# Mutating a minibinder against Rhodothermus marinus xylanase

Target xylanase: LVANINGGFESTPAGVVTDLAEGVEGWDLNVGSSVTNPPVFEVLETSDAPEGNKVLAVTVNGVGNNPFNIQATALPVNVRPGVTYTYTIRARAEQDGAVVSFTVGNQSFDEYGRLHHQQITTEWQPFTFEFTVSDQETVIRAPIHFGYAANVGNTIYIDGLAIVDLAALEHHHHHH

Starting minibinder, 72 residues: MRRIYATFVIKRVPQDDGTTAVYAGQRVSVQEDDDPEPVVKEDGFEDIGDDPSEAAVQADIEEMLAVVRAEE

Modelled complex:
């Protein structure tokens, strides 16, 4: 069972996203105040999508003080306390040299995992890691950071975020 | 009256190899007089690195404070 909502963007109408907070179900898009040349977020309908027919495109036109000043955050991510999950997403960029960080954590700045400074190429590639939530967590978030200077003039595409209980997958394989 | 809400966090996490990973978090919101809720201006959490110098941590703190000063 997938803990996040709309990881493939299939429930979102294609088009430029104008309501960053609520325009994409299951995601909170945010642009920090220090970004003077704002990004464009767009849901694209394309046969190039590795999952379904839609992707999120992030065109970086300028950056702010920190990489998190341009972010797409999966929220809510519904979890069970103390459970270990796998995180898997696919990404590519229009041009080589893009950099993205994939993270998971809560509202209190407790981070449960990240893939830091991942190099994004022109080919769709998977990015994956495991994380364990604390004993008290039932809802977390998964921010993705795009606000790196290397990304200016580039478009990064993401698709297929799936956060899945690891024990369910291991149990299935061991009992086959 | 315009209100600025700011939270800053420095987290130090000891690691098995004897180093300390240091993270910085920032959340800044502004509520304009007539608005029912604050608007988030900055919200993030970033790895400063393993065993960073005091100067590197201080520089990151000063960058975070600059965000608040810019909203004043």
């Amino acid at each position: 069972l997938v803990a996040n909502i709309n990881g493939g963007f299939e429930s979102t109408p294609a088009g430029v996203v104008t309501d960053l907070a609520e325009g994409v179900e299951g995601w909170d898009l945010n642009v920090g105040s220090s970004v003077t040349n704002p990004p464009v977020f767009e849901v694209l309908e394309t046969s190039d999508a590795p999952e379904g027919n839609k992707v999120l495109a992030v065109t970086v036109n300028g950056v702010g003080n920190n990489p998190f000043n341009i972010q797409a955050t999966a929220l809510p991510v519904n979890v069970r306390p103390g459970v270990t999950y796998t995180y898997t997403i696919r990404a590519r960029a229009e041009q080589d040299g893009a950099v993205v960080s994939f993270t998971v954590g809560n509202q209190s700045f407790d981070e449960y995992g990240r893939l830091h400074h991942q190099q994004i190429t022109t080919e769709w590639q998977p990015f994956t890691f495991e994380f364990t939530v604390s004993d008290q967590e039932t809802v977390i978030r998964a921010p993705i950071h795009f606000g790196y200077a290397a990304n200016v003039g580039n478009t990064i595409y993401i698709d297929g975020l799936a956060i899945v209980d690891l024990a369910a997958l291991e149990h299935h394989h061991h009992h086959h | 009256m315009r209100r600025i809400y700011a939270t800053f966090v420095i987290k130090r996490v000891p690691q098995d190899d004897g180093t300390t990973a240091v993270y910085a978090g920032q959340r800044v919101s502004v509520q304009e007089d007539d608005d029912p809720e604050p608007v988030v201006k900055e919200d993030g959490f970033e790895d400063i690195g393993d065993d960073p110098s005091e100067a590197a941590v201080q520089a990151d703190i000063e960058e975070m404070l600059a965000v608040v000063r810019a909203e004043e």

The site on the target offered aromatic surfaces at F68 and F109, negative charges at D110 and E111, and positive charges at R114 and R141. Polar loops around S33 and N65 also formed part of it. The starting binder met this surface mainly through three β-strands. Every structure and binding effect described here was computed, not measured.

## Trial 1: K11S

Binder K11, on the first strand, lay against target F109, hydrogen-bonded to its backbone and formed a salt bridge with D110. With serine there, computed binding went down. The variant could not be placed reliably on the target, but serine probably lacked the reach and charge to replace those interactions.

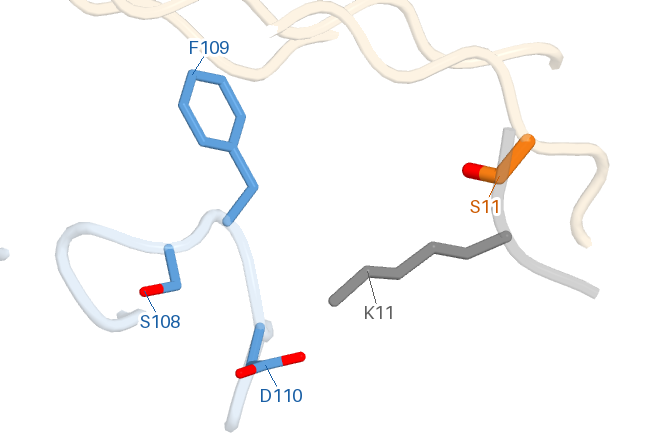
K11S, with the old side chain in gray, the new one in orange, and target S108, F109 and D110 in blue. In every panel, a dashed line is a polar contact in that particular model; some don't hold up in repeat predictions, and the text doesn't count them.

## Trial 2: K41V

On the third strand, binder K41 rested against target S33, and their backbones shared a hydrogen bond. Valine left computed binding about the same, so lysine stayed. The variant's position was uncertain, though a bond between backbones may tolerate a different side chain.

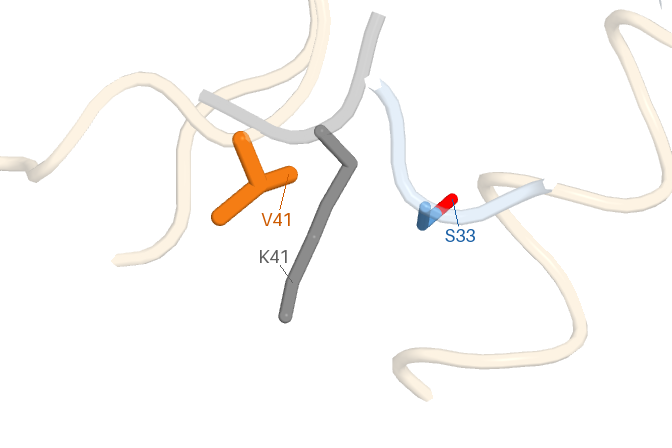
K41V beside target S33.

## Trial 3: E46N, E63R and E71S

Binder E46, on the third strand, contacted target P67 and F68 and formed a salt bridge with R114. In the binder's helix, E63 and E71 only grazed target N65 and S33, respectively. Together, the mutations lowered computed binding. No dependable model of the complex emerged. Losing the salt bridge was a plausible cause, but E46N was never tested alone.

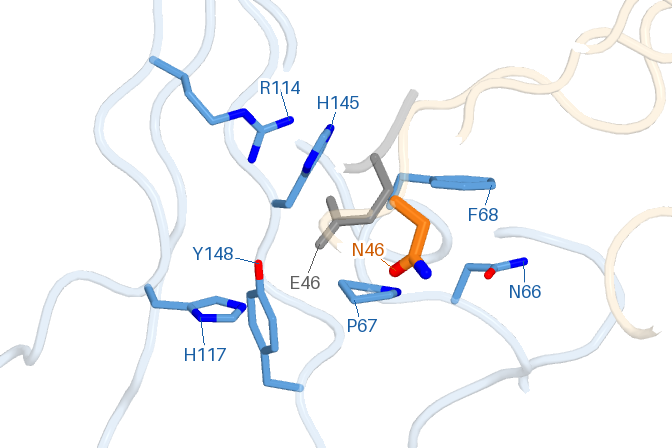
E46N among target residues including P67, F68 and R114.

## Trial 4: D47L

Binder D47, on the third strand, made only glancing contact with target R114 and H116. Computed binding went up sharply with leucine, and the mutation was carried forward.

L47 settled against both target residues, while binder Y23 gained packing and a hydrogen bond with target E111. Arginine and histidine are polar, but arginine's methylene chain and histidine's ring face can support a nonpolar neighbour. Leucine probably used those surfaces better than the small, strongly hydrated aspartate.

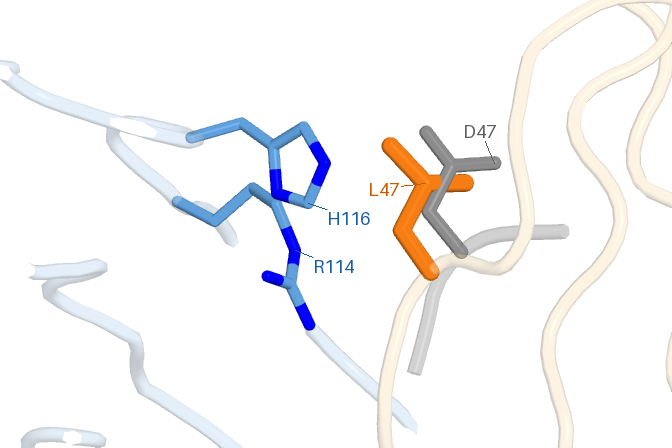
D47L with target R114 and H116.

## Trial 5: Q26D

From the second strand, binder Q26 brushed target F68 and F109. Aspartate sent computed binding far below that of the best design so far, which now carried L47. No reliable arrangement was found to explain the drop. A charge near aromatic rings may have been costly to bury, and aspartate is also a poor strand former.

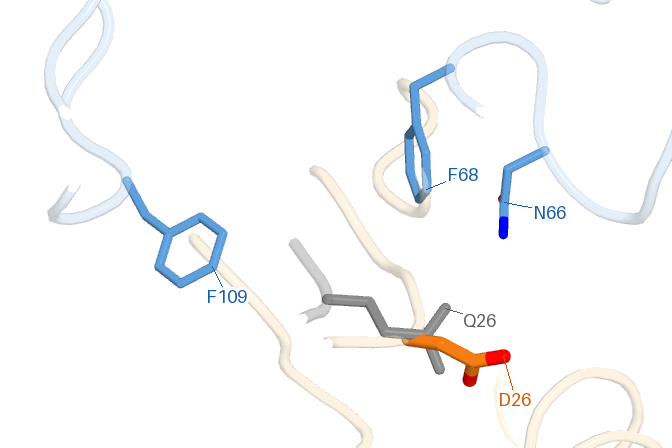
Q26D laid onto the earlier design's pose, with target N66, F68 and F109.

## Trial 6: E63H

Binder E63 lay just within reach of target N65. Changing it to histidine made little difference to computed binding, and the mutation was not kept. H63 touched N65 just as lightly, which may explain the tolerance. Binder E42 lost contacts with target G32 and S33 at no evident cost.

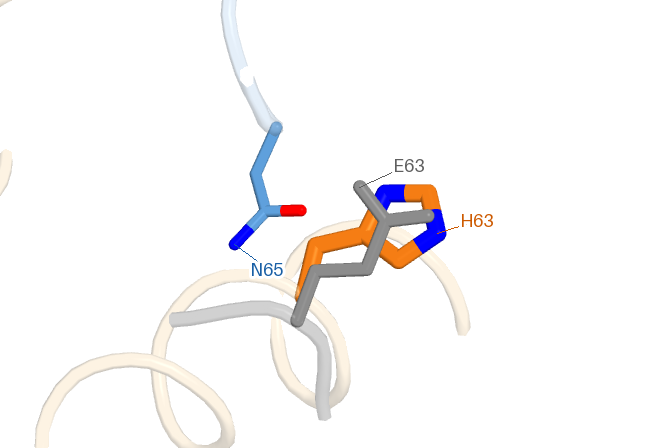
E63H near target N65.

## Trial 7: K11R, D43E and F45A

Binder K11 engaged target F109 and D110. On the third strand, binder D43 paired with target R141 and bonded through its backbone to Q71, while binder F45 leaned on target F109 and E111. Computed binding fell when all three were mutated.

R11 and E43 preserved the salt bridges. A45 still touched F109 and made a backbone hydrogen bond to target R114, but no longer reached E111, which also lost its hydrogen bond with binder Y23. Alanine may have left too much empty space, although this trial could not separate the mutations.

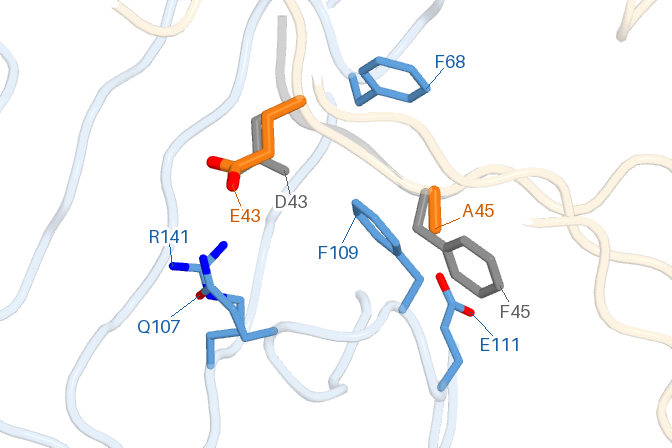
F45A and D43E with target residues including F109, E111 and R141.

## Trial 8: E42D

In the best design so far, binder E42 on the third strand touched target G32 and hydrogen-bonded with S33, S34 and N69. Computed binding held roughly steady with aspartate, so glutamate remained. D42 kept bonds to N69 and the S33 backbone. New packing by binder Q26 on target F68 and binder K41 on S33 perhaps offset its shorter reach.

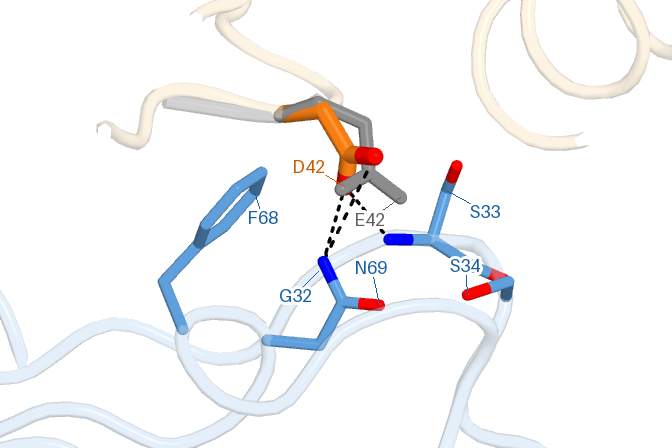
E42D with target G32, S33, S34, F68 and N69.

## Trial 9: E42L, F45R and L47W

Binder E42 bonded to the target's S33 loop and N69, binder F45 met target F109 and E111, and binder L47 covered target R114 and H116. This combination drove computed binding steeply down. The binder had no well-defined placement. Lost hydrogen bonds, a positive charge near target arginines and tryptophan's bulk were all possible causes.

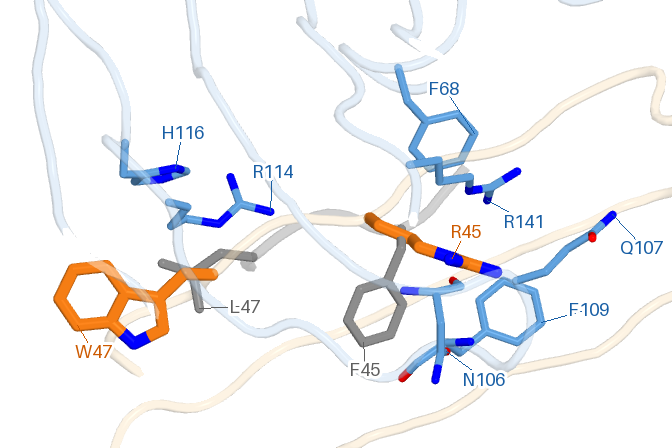
F45R and L47W laid onto the earlier design's pose, with target residues including F109, R114, H116 and R141.

## Trial 10: V40L, F45P and D60A

Binder V40 skimmed target N30, binder F45 sat against target F109 and E111, and D60 in the binder's helix had no consistent partner. Computed binding dropped a long way after these mutations. The bound structure was uncertain. Proline was a reasonable but unproven suspect, since it lacks a backbone NH and tends to disrupt strands.

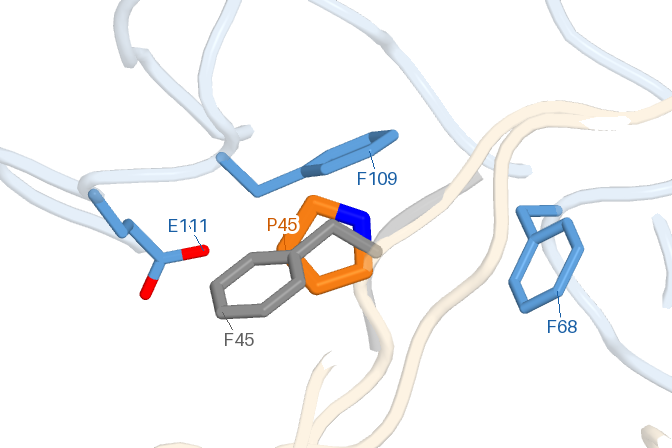
F45P with target F68, F109 and E111.

## Trial 11: F45L

Binder F45, still in contact with target F109 and E111, was now mutated alone. Leucine raised computed binding and joined L47 in the best design so far.

L45 gave up the E111 contact, kept F109 and made a backbone hydrogen bond to target R114. Binder K11 gained a bond to the backbone of target S108, and binder K41 gained packing with target S33. A45 had made the same R114 bond, so that bond was unlikely to be the whole explanation. Leucine may have let the strand settle while retaining enough nonpolar bulk.

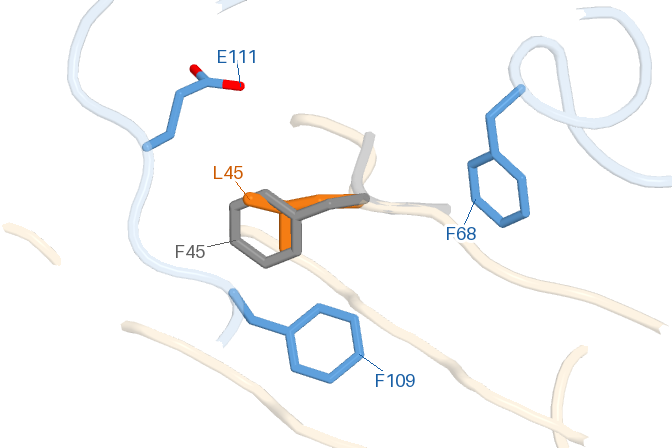
F45L with target F68, F109 and E111.

## Trial 12: E42Q, D60Q and E63P

Binder E42 hydrogen-bonded with target S33, S34 and N69. Binder D60 made no lasting contact, and E63 scarcely reached target N65. With these three acidic residues replaced, computed binding went up, and all three mutations were kept.

Q42 traded those hydrogen bonds for packing against target F68, which binder M64 now also contacted. Q60 bonded to target N66, and P63 lay against N65 and accepted a backbone hydrogen bond from it. Closer involvement of the helix probably helped, but no single mutation could be credited.

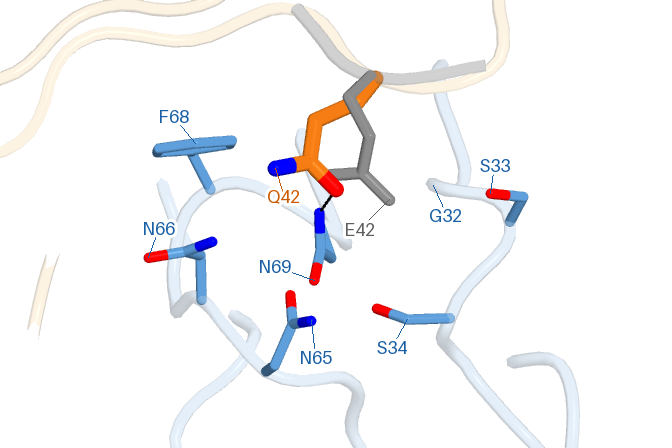
E42Q among target residues including S33, S34, F68 and N69.

## Trial 13: D43E

Binder D43 still held its salt bridge with target R141 and its backbone bond to target Q71. Glutamate barely moved computed binding and was not adopted. Both interactions survived, although binder M64 lost contact with target F68. Charge seemed to matter more here than side-chain length.

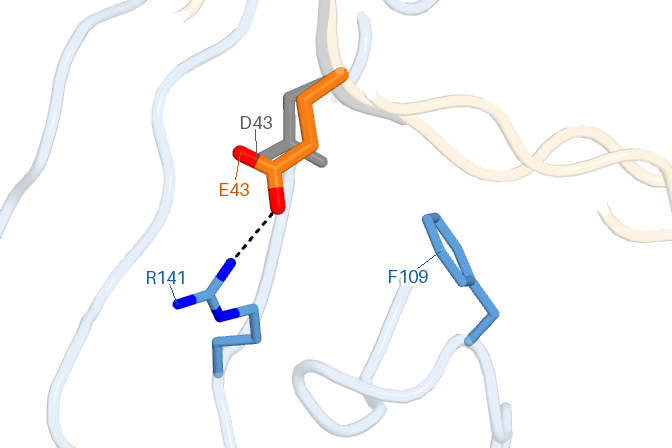
D43E with target F109 and R141.

## Trial 14: K11R

Binder K11 bonded to the backbone of target S108, lay along F109 and paired with D110. Computed binding was essentially unchanged with arginine, so lysine was retained. R11 kept the salt bridge and bonded to the S108 and F109 backbones, suggesting that either long, positive residue suited this loop.

Trials 13 and 14 thus pointed toward F45A as the liability in trial 7, though they started from a different design.

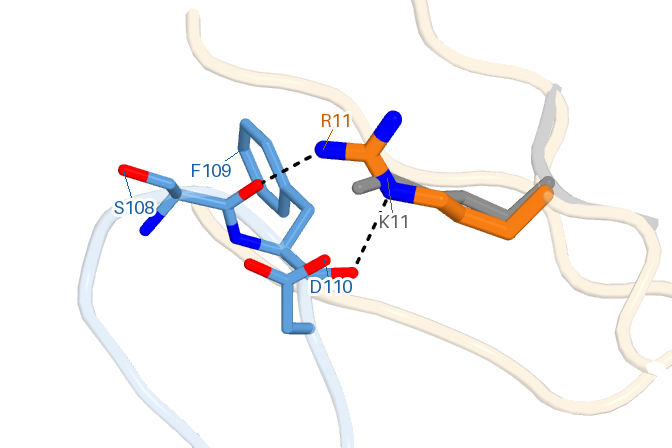
K11R with target S108, F109 and D110.

## Trial 15: D43W

Tryptophan replaced binder D43, the partner of target R141 and Q71. Computed binding declined. W43 kept the backbone bond to Q71 and packed against target Q107, F109 and R141, but the salt bridge was gone. Binder K11 and R27 both lost their packing with F109, and R27 lost its bond to the Q107 backbone. The large ring apparently displaced useful neighbours as well as removing a charge pair.

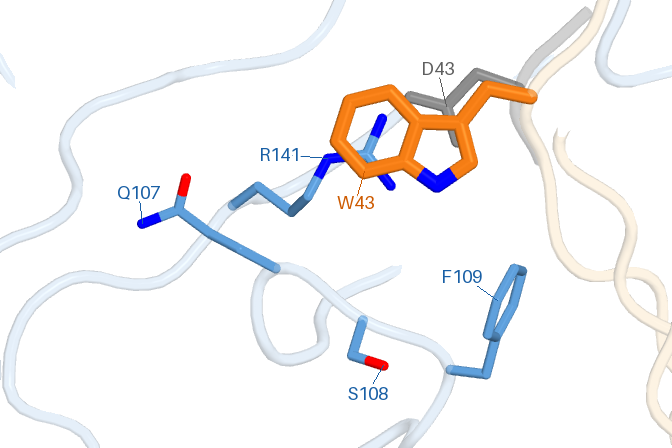
D43W with target Q107, S108, F109 and R141.

## Trial 16: Q26M

Binder Q26 now made only faint contact with target F109. Methionine gave about the same computed binding and was not carried forward. M26 reached target F68 and binder V67 met target N65, but binder Q42 lost its own F68 contact, so gains and losses may have cancelled. Unlike aspartate, a long, uncharged replacement seemed acceptable here.

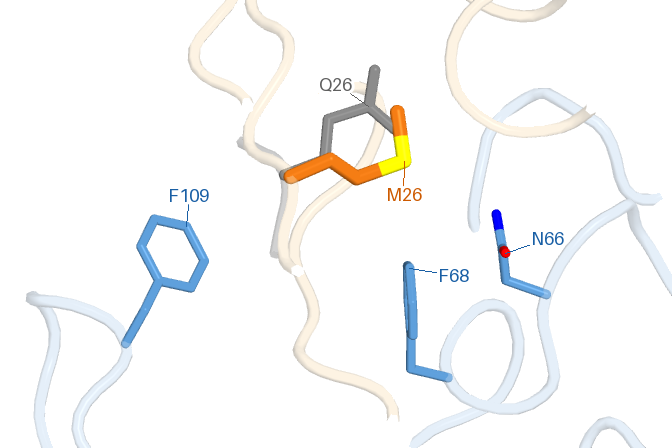
Q26M with target N66, F68 and F109.

## Trial 17: V67R

In the binder's helix, V67 lightly touched target S33 and N65. Arginine brought a large fall in computed binding. R67 hydrogen-bonded to S33, while binder K41 lost its packing and backbone bonds with that residue. The long side chain probably pushed the third strand away from the loop, a loss its own bond could not repay.

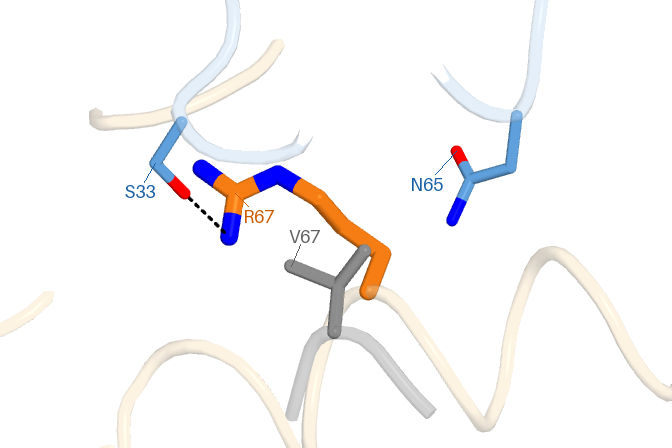
V67R with target S33 and N65.

## The best design overall

The design from trial 12 ranked highest, with computed binding far above that of the start and a confidently predicted interface. It carried E42Q, F45L, D47L, D60Q and E63P.

Final sequence: MRRIYATFVIKRVPQDDGTTAVYAGQRVSVQEDDDPEPVVKQDGLELIGDDPSEAAVQAQIEPMLAVVRAEE

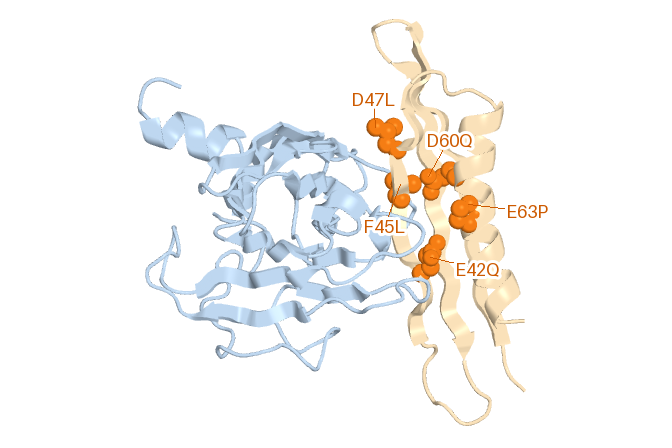
The whole final complex, with the target in pale blue, the binder in pale orange and side chains that differ from the start as orange spheres.

## What this target wants from a binder

The predictions favored an interface built on the binder's third strand. Leucine suited binder position 47, against target R114 and H116, and position 45, against target F109. Binder V9, K11 and R27 also surrounded F109, while binder Y23 engaged target E111.

Complementary charges accompanied this packing: lysine or arginine at binder position 11 for target D110, aspartate or glutamate at 43 for target R141 and, less certainly, glutamate at 46 for target R114. Binder Q42, Q60 and P63 were favored as a group, contacting target F68, N66 and N65, respectively.

The predictions disfavored serine at binder position 11, aspartate at 26, tryptophan at 43 and arginine at 67. Alanine, arginine and proline at 45 also deserve caution, though they were tested only in combinations. New contacts appeared to be poor trades when they cost a salt bridge or the backbone pairing of binder K41 with target S33.